# Substitutions in a minibinder against a bacterial mRNA interferase

The site on this bacterial mRNA interferase posed a mixed chemical problem: lysines and arginines lay among aromatic and aliphatic side chains, so a binder had to cover nonpolar surface while accommodating positive charge. All structures and binding effects described here were computed, not measured.

Target sequence: MVFQNKYIPRRGEIWLGDFCPSIGSEIKEQHPALIVSVDELNESPWGLIVVCPITTFRKDKLFRLHVLVVPPEGGIKQNSIIRCDQIKSVSVQRFSKRWGSVDDNTMRKVDYILRRILNL

Starting binder sequence: SLEEEFAELLIEARKVPQENWSAETGQKFFDVLARAVEEGVNVADIIREVARKKGISIADVKENAAVALAKADLSDEEFETRLIIIEQIQRAN

In silico complex, binder last:
């Protein structure tokens, strides 16, 4: 439940989220994520949205199920990868700051990979 | 040769920062690397040879190729080939 957020995360947007688990050795794990769920779900009172995590691109860690995003697209600050193979449902309450939106071309690439992963 | 074409594209592209690369630049890189796949030439070999000849680290050439492909506005069919290209790029070391 996002009481103070005047914006609802929408499909195609990149938002900074807090994915710190309350258990174990993980203390702070903030990273951006791409919103991939349809806006009908994003607007629902259930407070769950579906995202693909975004992490820093590492020159030696290319994988075909990742989509590379280069600044300034989507508000990305450095070369980053959308990890389509790690799609997940998360609480909208994890997100605090909208960075921007990806281009239609980037979203088309993400959609293509997700269809392949999910056999759709 | 494909190595020479890729090297020329790489050197020309590197005259400007990666964030300013155009979709046209991306398409040119894709076209050369897709031809490599079609001809049975491993993209990893192209990357290693160009890196060696131009004195650029393999990691940097891999990054340059990946960024260019991200800029390309590929059709669904071209994107299937891009998946193969990325897998081959990944194996360059």
């Amino acid at each position: 439940m996002v009481f103070q957020n005047k914006y609802i995360p929408r499909r195609g947007e990149i938002w900074l989220g807090d994915f710190c688990p309350s258990i174990g050795s993980e203390i702070k794990e903030q990273h951006p994520a791409l919103i991939v769920s349809v806006d009908e779900l994003n607007e629902s009172p259930w407070g769950l949205i579906v995202v693909c995590p975004i992490t820093t691109f590492r020159k030696d860690k290319l994988f075909r199920l990742h989509v590379l995003v280069v600044p300034p697209e989507g508000g990305i600050k450095q070369n980053s990868i959308i990890r389509c193979d790690q799609i997940k449902s998360v609480s909208v309450q994890r997100f605090s700051k909208r960075w921007g939106s990806v281009d239609d071309n980037t979203m088309r690439k993400v959609d293509y990979i997700l269809r392949r992963i999910l056999n759709l | 040769s494909l190595e020479e074409e890729f090297a020329e594209l790489l050197i020309e592209a590197r005259k400007v920062p990666q964030e300013n690369w155009s979709a046209e630049t991306g398409q040119k890189f894709f076209d050369v690397l897709a031809r490599a796949v079609e001809e049975g030439v491993n993209v990893a070999d192209i990357i290693r040879e160009v890196a060696r000849k131009k004195g650029i680290s393999i990691a940097d050439v891999k990054e340059n190729a990946a960024v260019a492909l991200a800029k390309a506005d590929l059709s669904d069919e071209e994107f299937e080939t891009r998946l193969i290209i990325i897998e081959q790029i990944q194996r360059a070391n």

The 93-residue minibinder met the site through its fourth and fifth helices and the loop between them. Each step modified the best design so far, called the parent.

## 1. D76I

The D76I variant was predicted to bind worse and was dropped. In helix 5, D76 had packed against target Y112. The variant could not be placed confidently, so any cost of losing an acid near this basic surface remained conjectural.

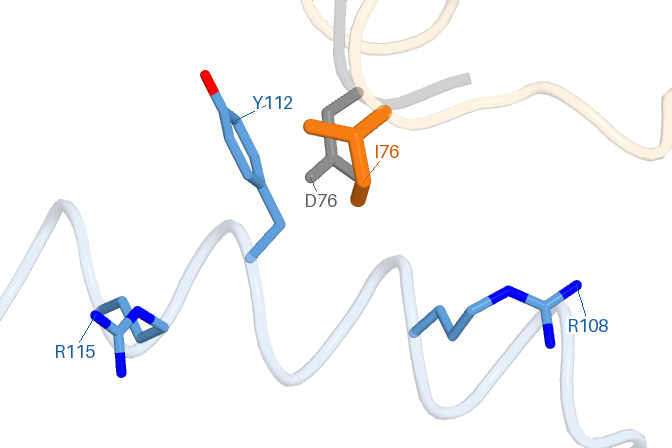
D76I with target R108, Y112 and R115, showing the old side chain in gray, the new in orange and target residues in blue. These views use one predicted model apiece and draw its polar contacts as dashes; some don't hold up in repeat predictions, and the text doesn't count them.

## 2. A70D

Relative to the parent, A70D was predicted to bind far worse. A70, in helix 4, had rested against target L68 and hydrogen-bonded through its backbone to target K109. No reliable complex emerged, plausibly because a carboxylate was costly to bury against leucine.

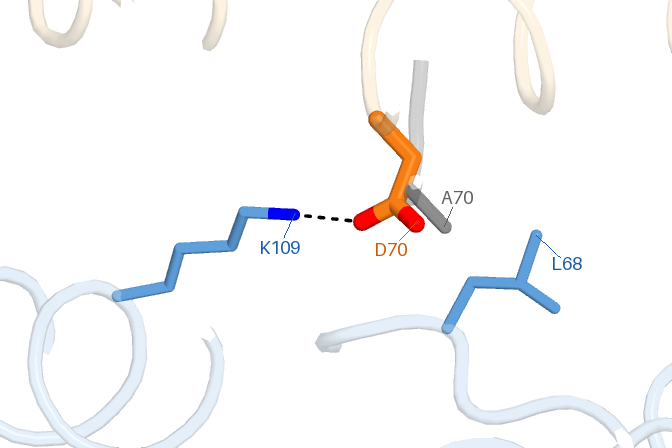
A70D with target L68 and K109.

## 3. E80W

The E80W substitution severely compromised predicted affinity. In helix 5, E80 had packed against and hydrogen-bonded to target Y112, and formed a salt bridge with target R116. Tryptophan removed the charge and added bulk, and the binding geometry became uncertain.

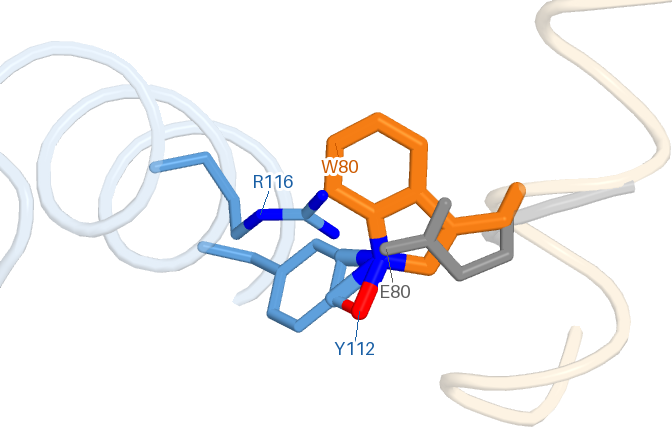
E80W with target Y112 and R116.

## 4. I86K

The I86K variant was expected to bind far worse. I86, in helix 5, had packed against target R64. The model gave no dependable placement, but a lysine beside that arginine would probably have been repelled.

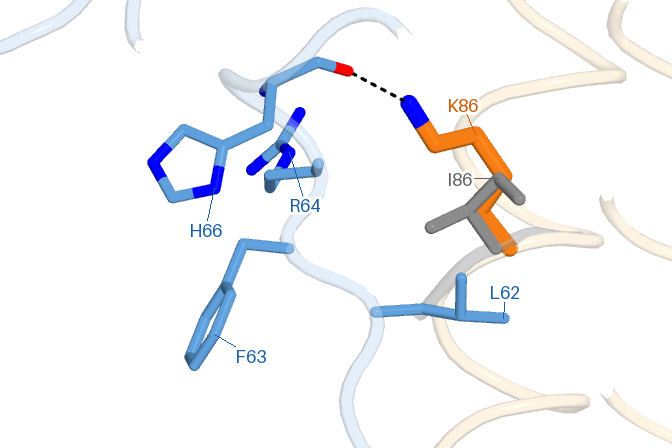
I86K with target L62, F63, R64 and H66.

## 5. A66F

Compared with the parent, A66F was predicted to bind far better and replaced it. In helix 4, alanine had touched only target L62, whereas phenylalanine also reached target F57, D60 and K61. The ring probably filled unused space along this loop. Binder K62 gained contacts with target D60, while some others were lost, including the salt bridge from binder E63 to target K59.

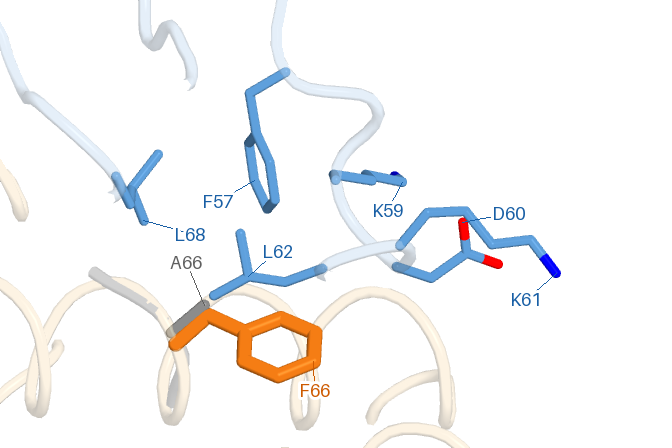
A66F with target F57, K59, D60, K61, L62 and L68.

## 6. D60M

The D60M substitution lowered predicted affinity and was discarded. Binder D60, in helix 4, had formed a salt bridge with target K59, whereas methionine made no lasting contact. A new hydrogen bond from binder Q90 to the target backbone apparently did not compensate.

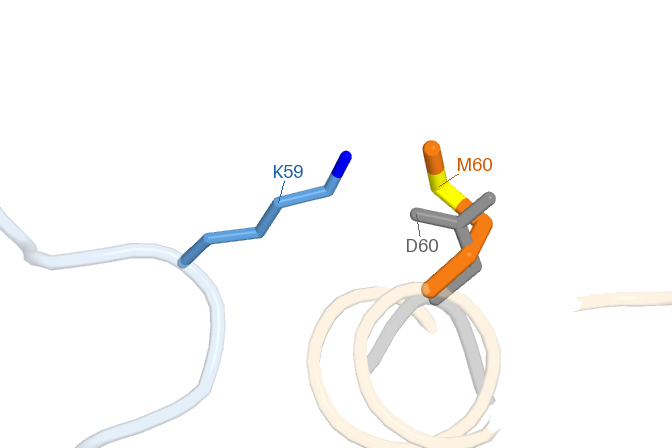
Binder D60M with target K59.

## 7. E80M

The E80M variant was predicted to bind far worse, with no trustworthy complex. Like tryptophan, methionine could not reproduce the glutamate's polar bonds to target Y112 and R116. Because it was slimmer and flexible, bulk alone seemed an unlikely explanation for both results.

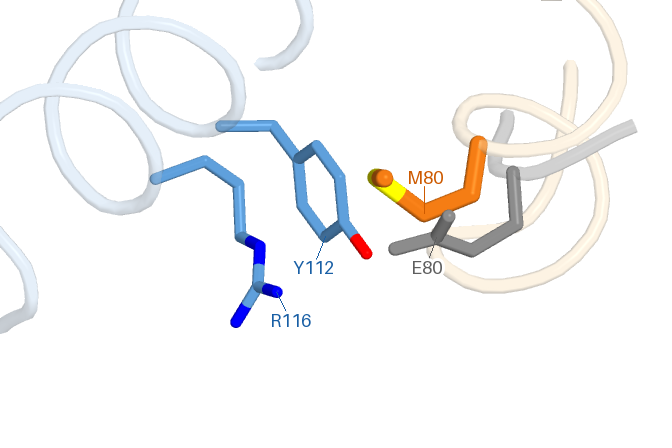
E80M with target Y112 and R116.

## 8. D73A and I86M

Relative to the parent, D73A with I86M was expected to bind worse. In the binder loop, D73 had packed against target N105 and paired with target R108, while alanine only grazed them. M86 retained the isoleucine's contacts with target L62 and R64. The lost loop contacts were a possible cause, but the two effects were not separated.

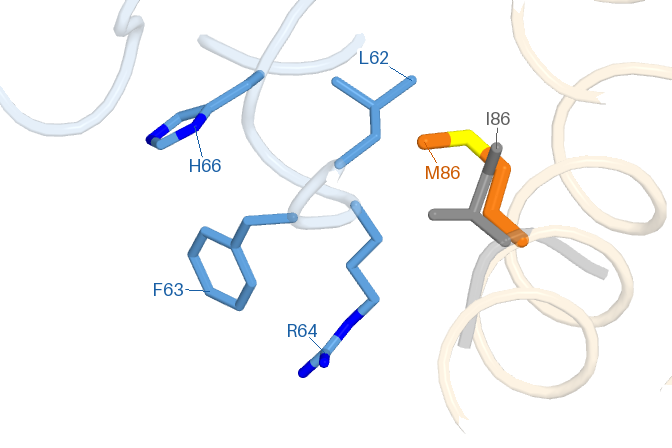
I86M with target L62, F63, R64 and H66.

## 9. R82W

The R82W substitution raised predicted affinity and was carried forward. In helix 5, arginine had hydrogen-bonded to the backbone of target R64 and H66. Tryptophan instead packed against target K109 and I113, and neighboring contacts rearranged, with binder L83 gaining target Y112. Covering nonpolar surface and removing a positive charge may both have helped.

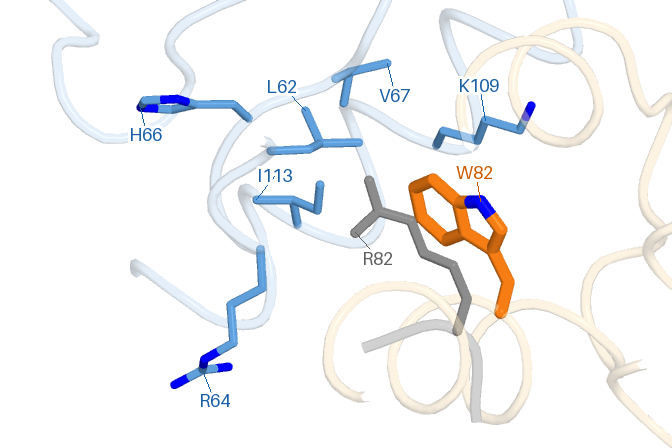
R82W with target L62, R64, H66, V67, K109 and I113.

## 10. E80W

On the new parent, the E80W variant was again predicted to bind far worse and could not be positioned reliably. Here E80 had only brushed target Y112, so its direct contacts did not explain the loss. Its charge may have mattered at longer range.

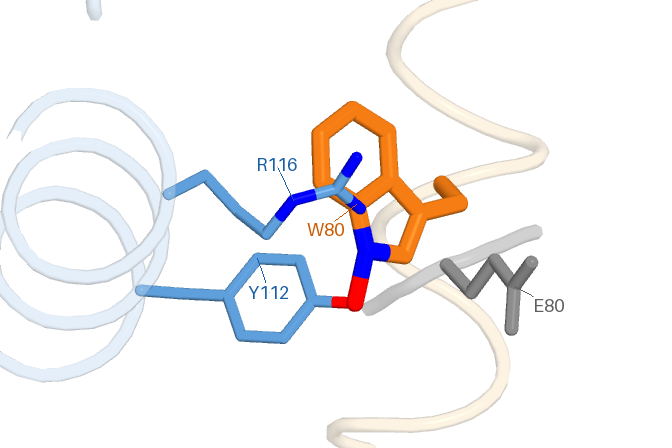
E80W with target Y112 and R116.

## 11. A72E

Against the parent, A72E was predicted to bind worse. The backbone hydrogen bond from this loop position switched from target K109 to N105, and the glutamate formed no salt bridge. The larger side chain may have displaced the loop.

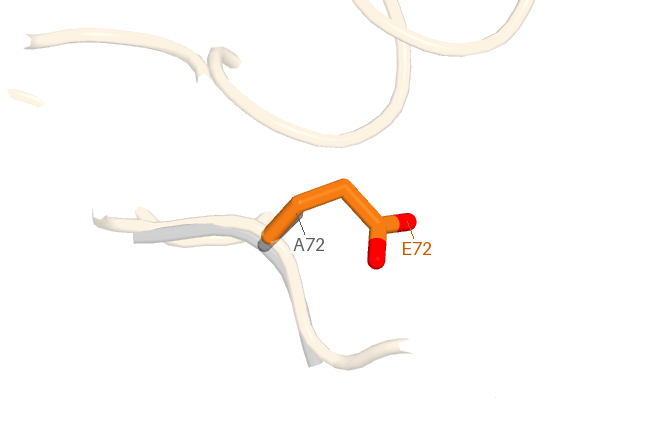
A72E, with no target residue near enough to be drawn.

## 12. I86L

The I86L substitution left predicted affinity about the same and was not retained. Both isomers packed against target L62, suggesting that the exact branching mattered little.

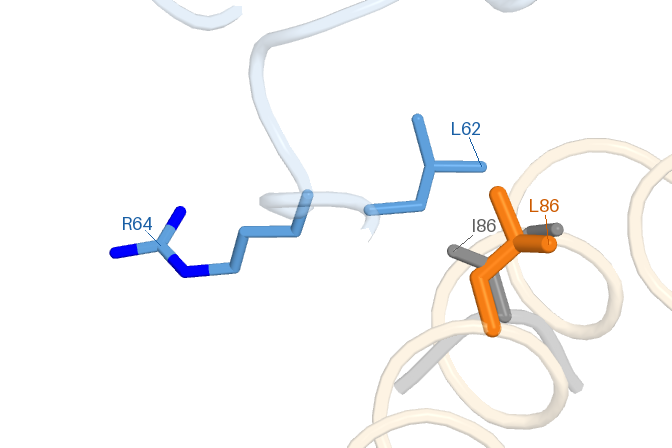
I86L with target L62 and R64.

## 13. F66Y and A72R

The variant combining F66Y and A72R was expected to bind worse. Tyrosine preserved the ring's contacts with target F57, D60 and L62. R72, like E72, moved its backbone bond from target K109 to N105, and binder L69 also lost its backbone bond to K109. This repetition implicated the loop, although a cost from the tyrosine hydroxyl was not excluded.

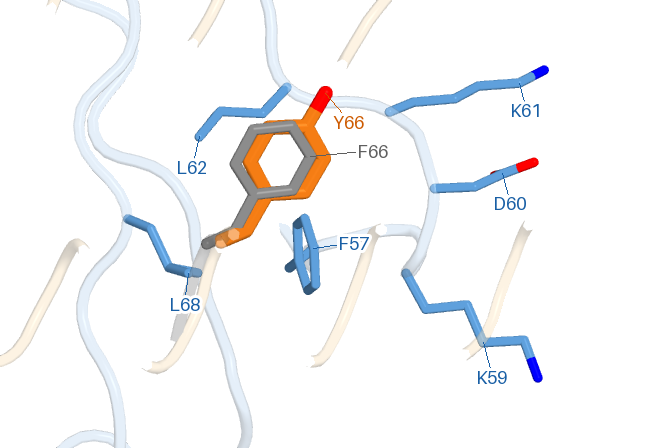
F66Y with target F57, K59, D60, K61, L62 and L68.

## 14. F79L and L83E

Relative to the parent, F79L with L83E was predicted to bind better, and both helix 5 substitutions were kept. L79 still packed against target R108 and Y112 but no longer reached K109. L83 had packed against target Y112, I113 and R116; glutamate retained the first two contacts, hydrogen-bonded to Y112 and formed salt bridges with target R64 and R116. This step alone could not apportion the gain.

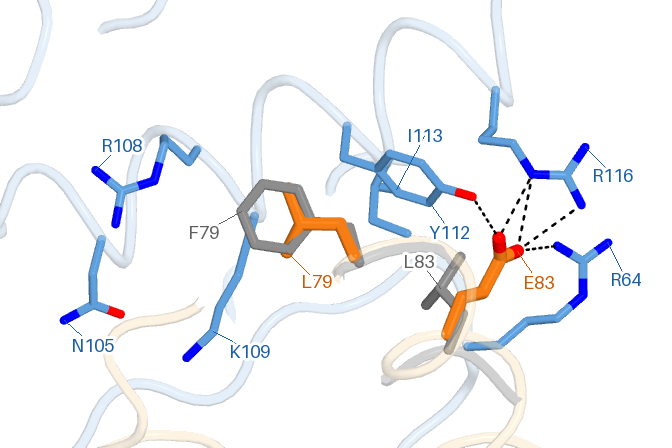
L83E and F79L with target R64, N105, R108, K109, Y112, I113 and R116.

## 15. K62Q and E83K

Together, K62Q and E83K reduced predicted affinity. In helix 4, Q62 still touched target D60 but lost the lysine's hydrogen bond to its backbone. K83 replaced the salt bridges with a positive charge near target R64 and R116. Repulsion was a likely contributor, though either substitution could have been costly.

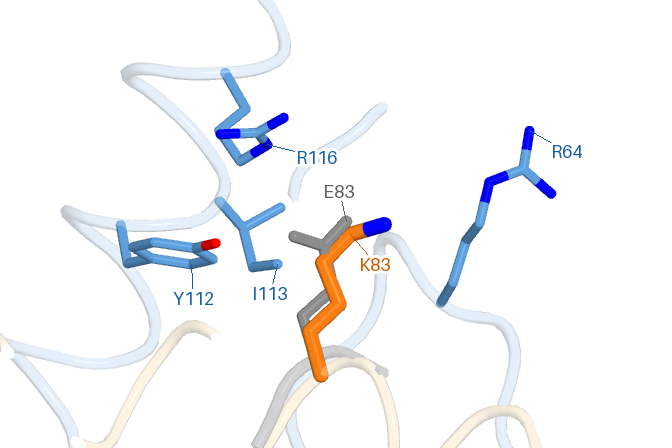
E83K with target R64, Y112, I113 and R116.

## 16. E83L

The E83L variant was predicted to bind about as well as the parent, which was retained. Leucine gave up the polar bonds but packed against target R64, Y112 and R116, apparently an even trade. Because this reversion left F79L in place, it suggested that F79L had supplied much of the gain in step 14, for reasons the contacts did not reveal.

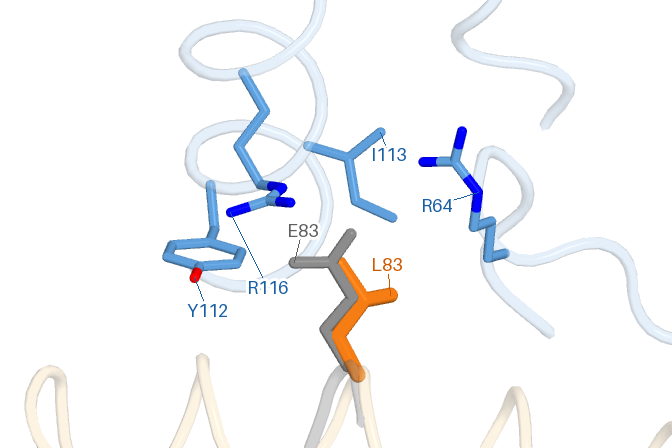
E83L with target R64, Y112, I113 and R116.

## 17. D73Q

Relative to the parent, D73Q was expected to bind about the same and was not adopted. Glutamine kept the contact with target N105 but lost the salt bridge to target R108. Binder D76 took over that pairing, and binder L74 gained a backbone bond to N105, which may have offset the loss.

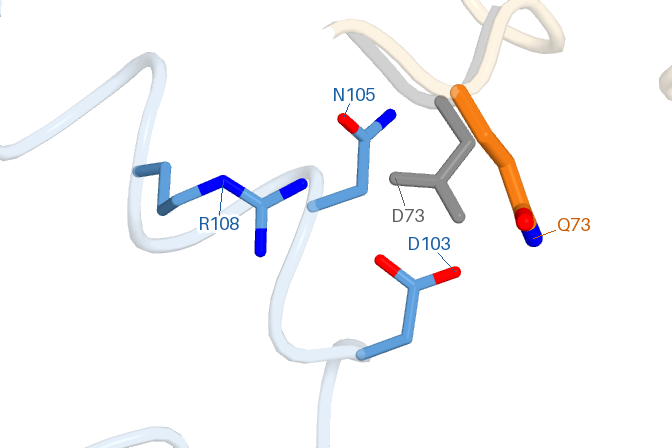
D73Q with target D103, N105 and R108.

## The final design

The best design, from step 14, carried A66F, F79L, R82W and L83E. It had a confidently modelled interface and was predicted to bind far better than the starting binder.

Final binder sequence: SLEEEFAELLIEARKVPQENWSAETGQKFFDVLARAVEEGVNVADIIREVARKKGISIADVKENAFVALAKADLSDEELETWEIIIEQIQRAN

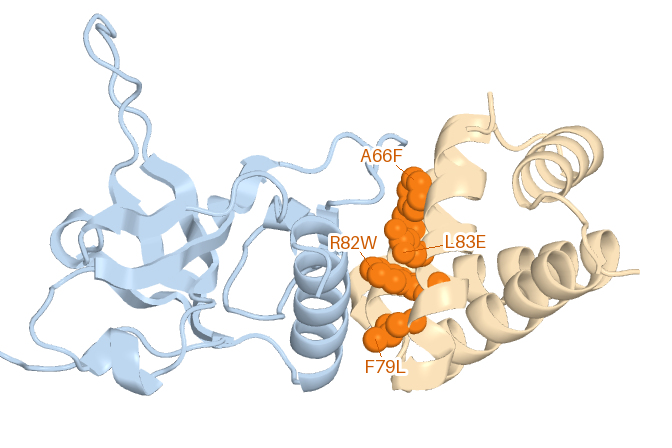
The final complex, with the target in pale blue, the binder in pale orange and side chains that differ from the start as orange spheres.

## What the predictions favored

The predictions favored aromatic side chains on two target patches: phenylalanine at binder position 66 against F57 and L62, and tryptophan at 82 against K109 and I113. Leucine appeared preferable to phenylalanine at 79, beside target R108 and Y112, while isoleucine or leucine suited 86, against target L62. Alanine was favored at 70 and 72, where the backbone bonded to target K109.

Acidic residues were preferred over the nonpolar replacements tried at binder positions 60, 76 and especially 80. Not every salt bridge was needed, however: position 73 accepted glutamine, and 83 accepted leucine as readily as glutamate. The predictions argued against aspartate at 70, long charged side chains at 72, and lysine near the target's arginines, clearly at 86 and probably at 83.